A proline, flanked by a leucine and a second proline, marks a nonpolar loop in an otherwise highly charged site on the target, a bacterial HxlR family transcriptional regulator.

Target sequence: MTSRRHDPDVCGVTAAISVIDGKWKTSLLWLLESGPHRPAELRRRLPGLTEKVLTQALREMEADGLVDREVYDVLPPKTVYSLTGFGRDLAEALAPLSDWGHRRLERLADSRSA

The starting design is a 75-residue minibinder: SEMEELEREEQILLEQIDDVEDIYMTNVADAEDEPKNGLSPEAVAAKIAKAEKIYEEFMALLNKQLAEVRARMGQ

Predicted complex (target, then binder):
Amino acid sequence: MTSRRHDPDVCGVTAAISVIDGKWKTSLLWLLESGPHRPAELRRRLPGLTEKVLTQALREMEADGLVDREVYDVLPPKTVYSLTGFGRDLAEALAPLSDWGHRRLERLADSRSA
Amino acid sequence: SEMEELEREEQILLEQIDDVEDIYMTNVADAEDEPKNGLSPEAVAAKIAKAEKIYEEFMALLNKQLAEVRARMGQ
């Protein structure tokens, strides 16, 4: 007999963290919150992010339902990514955590004399 | 000014080159996932070949236009 009421595999926080794990996905989420972006625009705002890594991260976020990809019928074609409603809900849910993180950074800066 | 307009044209062409690279990378990555969607290796190769042809056609045009704008900027 086992209790599964708080199985770690079904924990809501763990599930949320799993879709933003990796080096770049939280940064991509924040950038896309400001509006739709072309992949090249995302790369320019995130130094060190390569075209291959970005393509993979965006595909994973798309598979997790966080972003939509739209290809505009122009010449040449233009690819644009934007947050889904679900992705926007996640960005909203992360705001208090971001606030906590900023307060931590302030505490670290205060303890390291300027 | 005429130089400011040429610089704007150059920037637009560079952004269009980025767009061609973006769509090429996306199309190749999508095609490589197609075995999960049941497509044969031959169908995947055909999709990649099509993406390559489109890439080459747009890049030839855009690089020609970019060279023309840059030549005018050097005057």

Every structure and effect on binding described here is predicted by computer rather than measured.

The binder's first helix presents acidic side chains to target R38, R43, R44, R59 and R69, and also passes target E51. Its second helix meets the target loop of L75, P76 and P77. Each candidate makes one replacement in the parent sequence, the best design up to that point.

## Candidate 1: position 19

For the variant with D to Y at position 19, the predicted interface is far worse. Binder D19, on the first helix, forms a salt bridge with target R38 and rests against K78. With tyrosine, the binder cannot be placed reliably, perhaps because the charge pairing is gone. D19 stays.

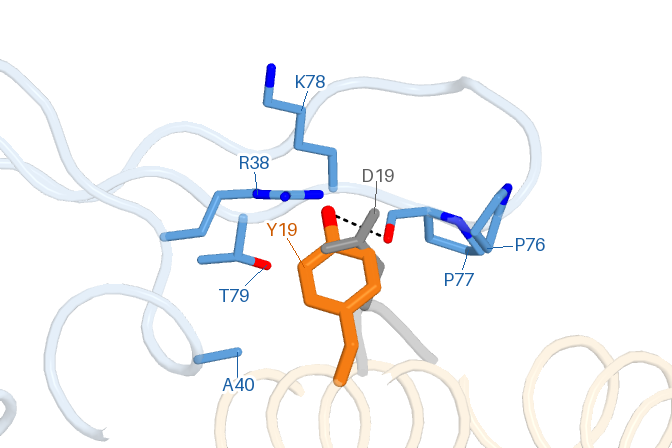
D to Y at binder position 19, with the old side chain gray, the new one orange, and target residues, including R38 and K78, blue. The close-ups each come from a single predicted structure, whose polar contacts are dashed; the text counts only contacts that most of the models share.

## Candidate 2: position 58

When F to S at position 58 is introduced, the modelled complex is far tighter. On the second helix, phenylalanine touches target L75, P76 and P77, whereas serine touches only P76. Binder E15 trades a backbone hydrogen bond with target R38 for salt bridges to R38 and R44 and contact with A40, while binder Q16 and D18 lose some packing. A smaller side chain probably lets the binder settle differently. This becomes the parent sequence.

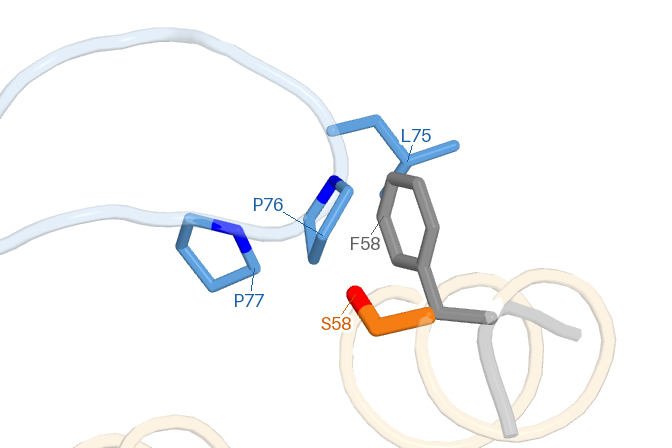
F to S at binder position 58, beside target L75, P76 and P77.

## Candidate 3: position 35

The computed verdict on P to G at position 35 is essentially unchanged binding. Neither residue keeps contact with the target. Binder E15 and D19 lose their packing against target A40, apparently at little cost. P35 is retained.

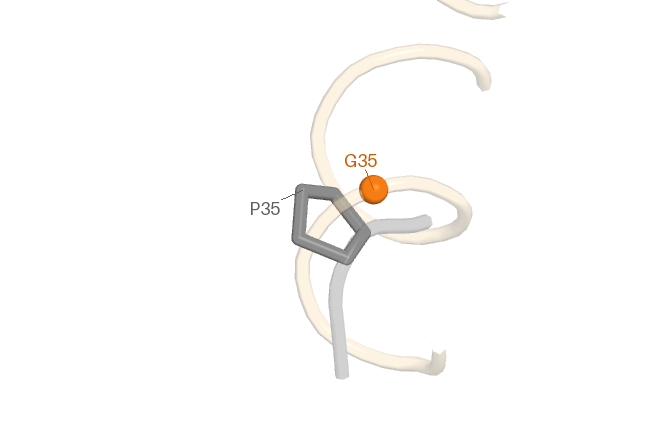
P to G at binder position 35, with no target residue near enough to draw.

## Candidate 4: position 19

Assuming the binder acquires D to Q at position 19, the complex is expected to be far less stable. In the parent sequence, D19 pairs with target R38 and hydrogen-bonds to the backbone of A40. Glutamine yields no dependable binding arrangement. Like tyrosine, it is larger and uncharged, which suggests that this spot needs a short carboxylate. D19 remains.

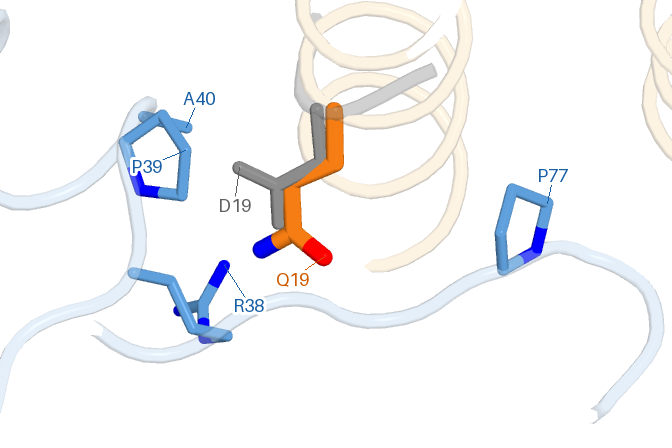
D to Q at binder position 19, overlaid on the parent's pose near target R38 and A40.

## Candidate 5: position 21

The variant with E to A at position 21 is predicted to bind about as well as the parent sequence. Binder E21 lies near the like charge of target E51, which alanine only grazes. Any repulsion relieved seems minor, and E21 is kept.

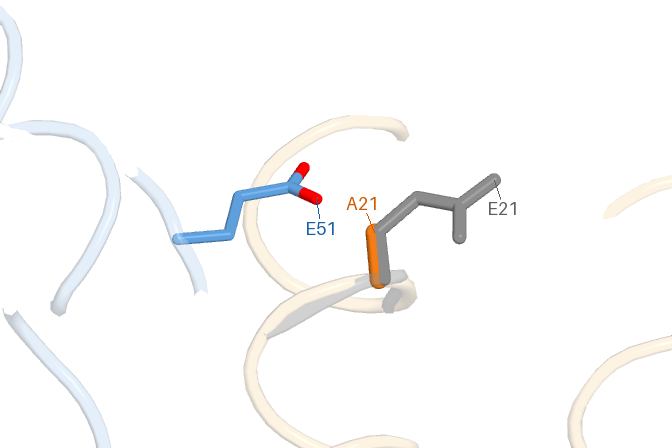
E to A at binder position 21, beside target E51.

## Candidate 6: position 58

According to the prediction, S to Y at position 58 makes the binder far worse at holding the target. Tyrosine still meets target P76, but binder E15 loses its salt bridges to target R38 and R44, and first-helix contacts seen with phenylalanine return. Both aromatic rings thus appear too bulky for the preferred seating. S58 stays.

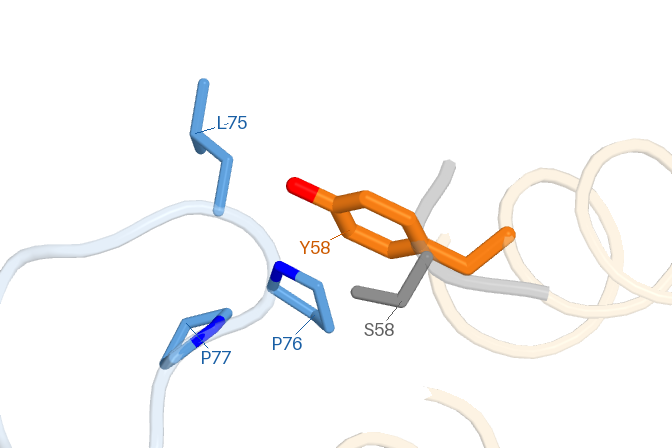
S to Y at binder position 58, beside target L75, P76 and P77.

## Candidate 7: position 25

For the variant with M to K at position 25, the computed interface is far poorer. Binder M25, on the first helix, lies against target E51, K52 and T55. Lysine leaves the binder's placement uncertain. Although it could pair with target E51, it may pay more for burying a charge near K52. M25 is retained.

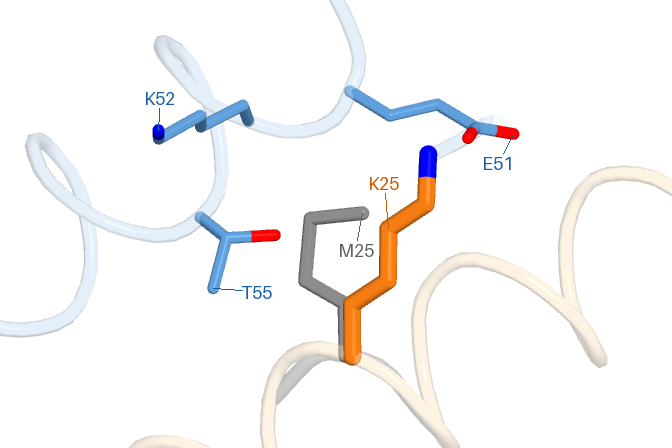
M to K at binder position 25, overlaid on the parent's pose near target E51, K52 and T55.

## Candidate 8: position 22

When D to V at position 22 is introduced, the predicted complex is tighter. Binder D22 forms a salt bridge with target R43 but sits close to the acidic E51. Valine gives up that bridge and keeps the packing against target P39 and E51, while binder D18 gains contact with target A40, R43 and E51. Reduced repulsion and closer packing plausibly outweigh the lost pairing. V22 joins S58 in the parent sequence.

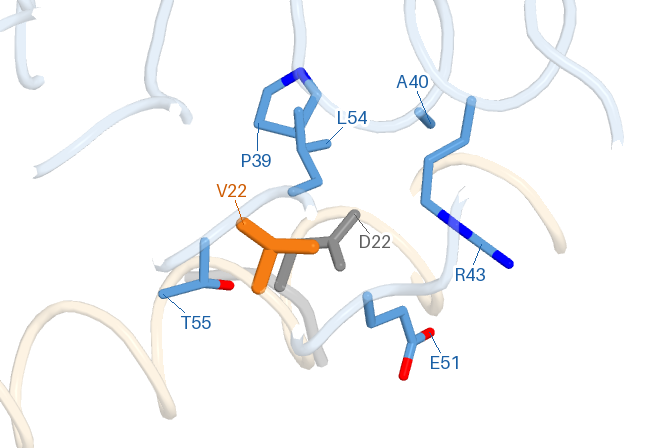
D to V at binder position 22, among target residues including P39, R43 and E51.

## Candidate 9: position 54

The modelled verdict on I to L at position 54 is much the same binding. Either isomer offers target P77 a nonpolar surface from the second helix. Binder E57 and L61 lose their loop contacts without evident penalty. I54 stays.

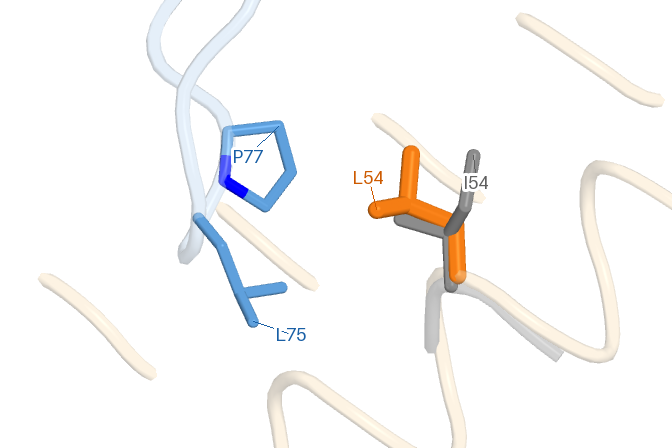
I to L at binder position 54, beside target L75 and P77.

## Candidate 10: position 62

If the binder acquires L to V at position 62, the complex is expected to be about as stable as before. The shorter valine still reaches target P76 from the second helix, which seems sufficient. L62 is kept.

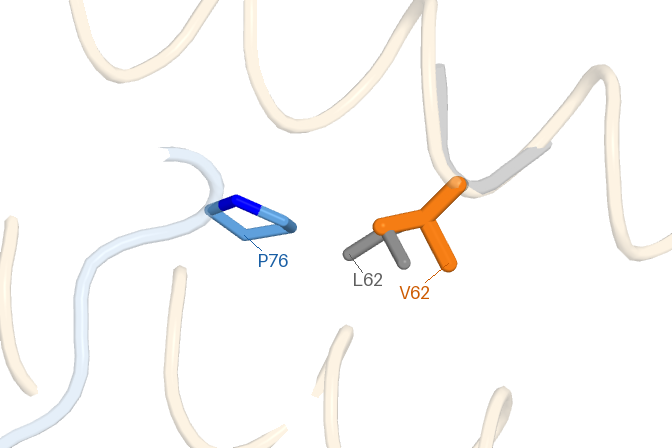
L to V at binder position 62, beside target P76.

## Candidate 11: position 21

The variant with E to D at position 21 is modelled as roughly as good a binder as the parent sequence. Both acids touch target E51 and hold a like charge near it. Together with the alanine result, this suggests a tolerant position. E21 remains.

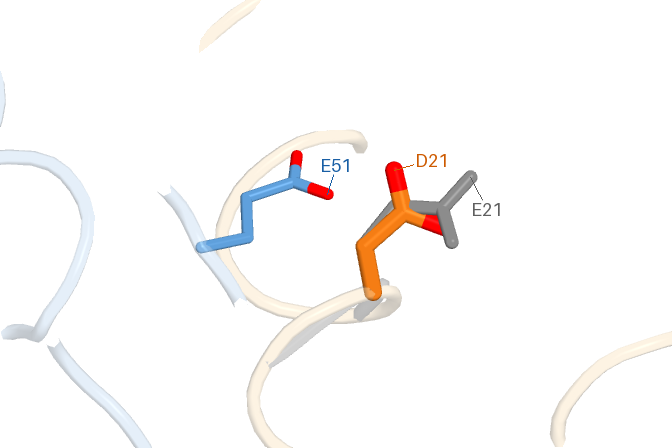
E to D at binder position 21, beside target E51.

## Candidate 12: position 57

According to the prediction, E to W at position 57 leaves the binder's hold about the same. Binder E57 leans on target L75, while tryptophan finds no lasting contact, so that interaction probably contributes little. E57 stays.

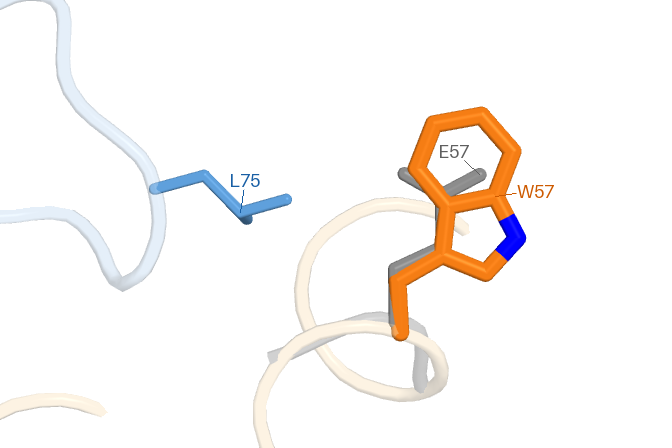
E to W at binder position 57, near target L75.

## Candidate 13: position 29

For the variant with A to G at position 29, predicted binding hardly differs. Removing the methyl group costs packing against target R59, but the backbone hydrogen bond to that arginine survives, as it needs no binder side chain. A29 is retained.

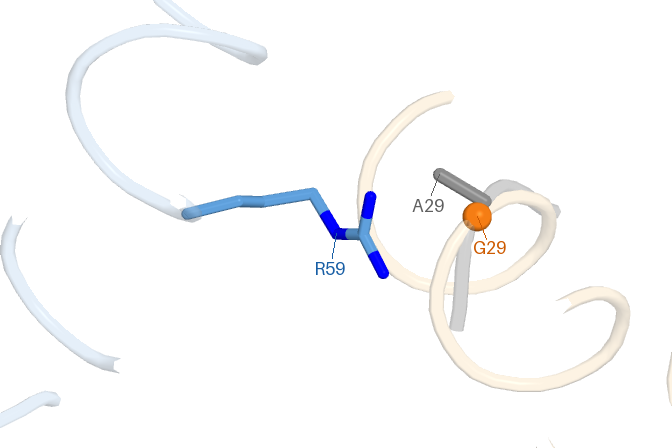
A to G at binder position 29, beside target R59.

## Candidate 14: position 30

When D to Y at position 30 is introduced, the modelled complex is weaker. Binder D30, late in the first helix, forms salt bridges with target R59 and R69. Tyrosine lies against both and hydrogen-bonds to target E62. Binder T26 gains contact with target R69, while binder A29 loses its hydrogen bond to target R59. The new contacts apparently cannot replace the charge pairing, and D30 stays.

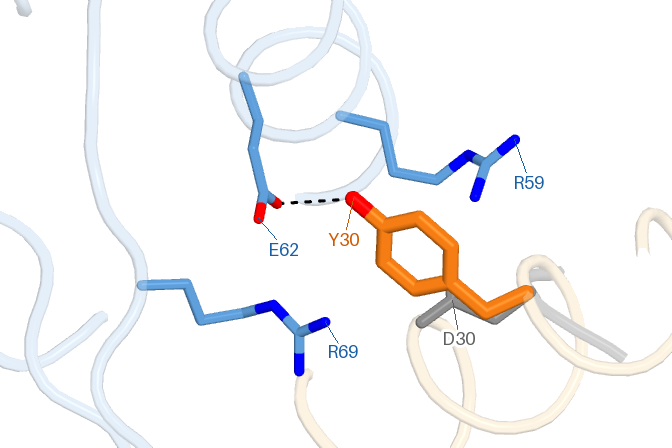
D to Y at binder position 30, beside target R59, E62 and R69.

## Candidate 15: position 17

The predicted verdict on I to M at position 17 is little change in binding. Although on the first helix, neither side chain steadily engages the target. I17 is kept.

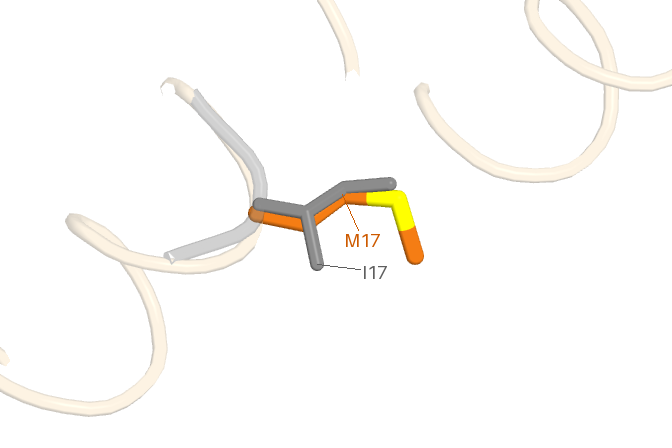
I to M at binder position 17, with no target residue in drawing range.

## Candidate 16: position 2

Assuming the binder acquires E to N at position 2, the complex is expected to remain about as stable. Near the binder's amino terminus, neither residue has a consistent partner on the target. E2 remains.

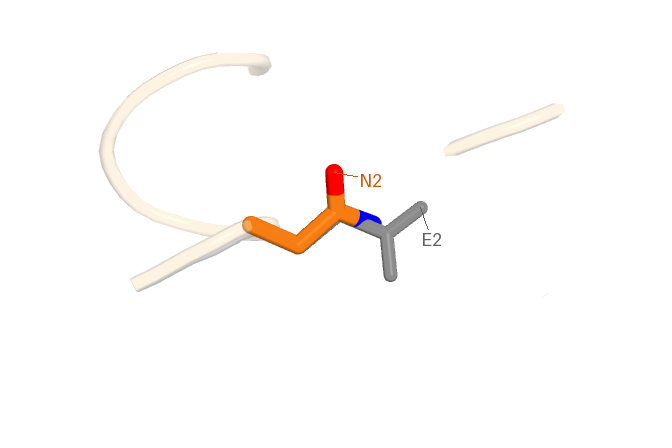
E to N at binder position 2, with no target residue close enough to show.

## Candidate 17: position 23

The variant with I to W at position 23 is predicted to bind on a par with the parent sequence. Isoleucine contacts target P77, K78 and T79, and tryptophan keeps only P77. Binder D19 gains packing against target R38, which may compensate. I23 stays.

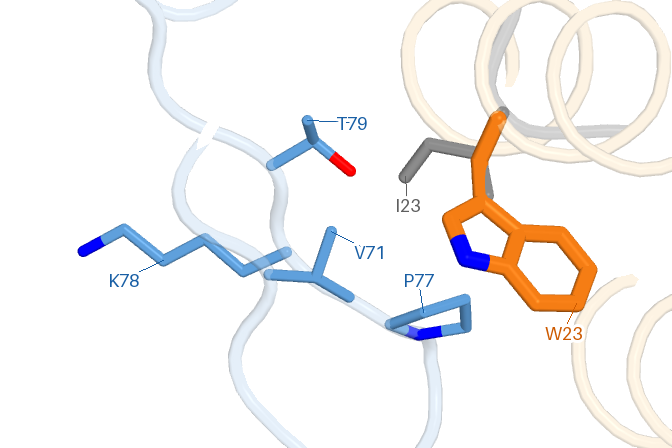
I to W at binder position 23, beside target V71, P77, K78 and T79.

## What this target wants from a binder

The best design carries F to S at position 58 and D to V at position 22, and is predicted to bind far better than the start: SEMEELEREEQILLEQIDDVEVIYMTNVADAEDEPKNGLSPEAVAAKIAKAEKIYEESMALLNKQLAEVRARMGQ

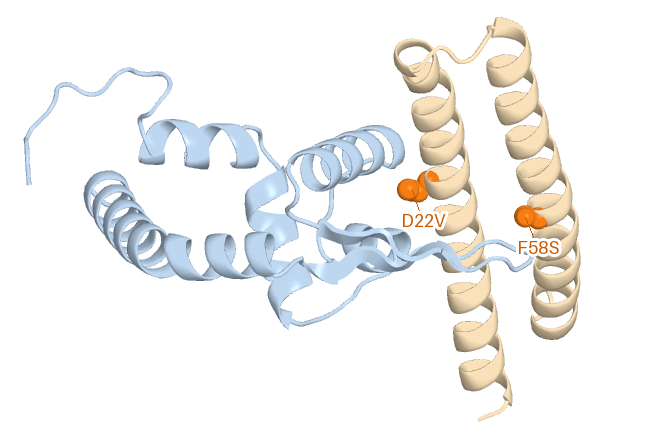
The final complex, with the target pale blue, the binder pale orange, and the changed side chains, S58 and V22, as orange spheres.

The predictions favor first-helix acids facing the target's arginines. The clearest cases are binder D19, against target R38 and the A40 backbone, and binder D30, against target R59 and R69. Binder E15, D18 and D33 add salt bridges, though none is tested directly.

Near target E51, they favor nonpolar side chains: valine over aspartate at binder position 22, and methionine over lysine at 25. At the target's proline loop, they favor a small residue at binder position 58, with nonpolar packing from positions 23, 54 and 62, each of which tolerates the hydrophobic alternative tried. The replacements at binder positions 2, 17, 21, 29, 35 and 57 make little predicted difference.

What the predictions advise against in the binder is an aromatic ring at 58, a charge like those tried at 22 and 25, and a larger, neutral residue in place of aspartate at 19 or 30.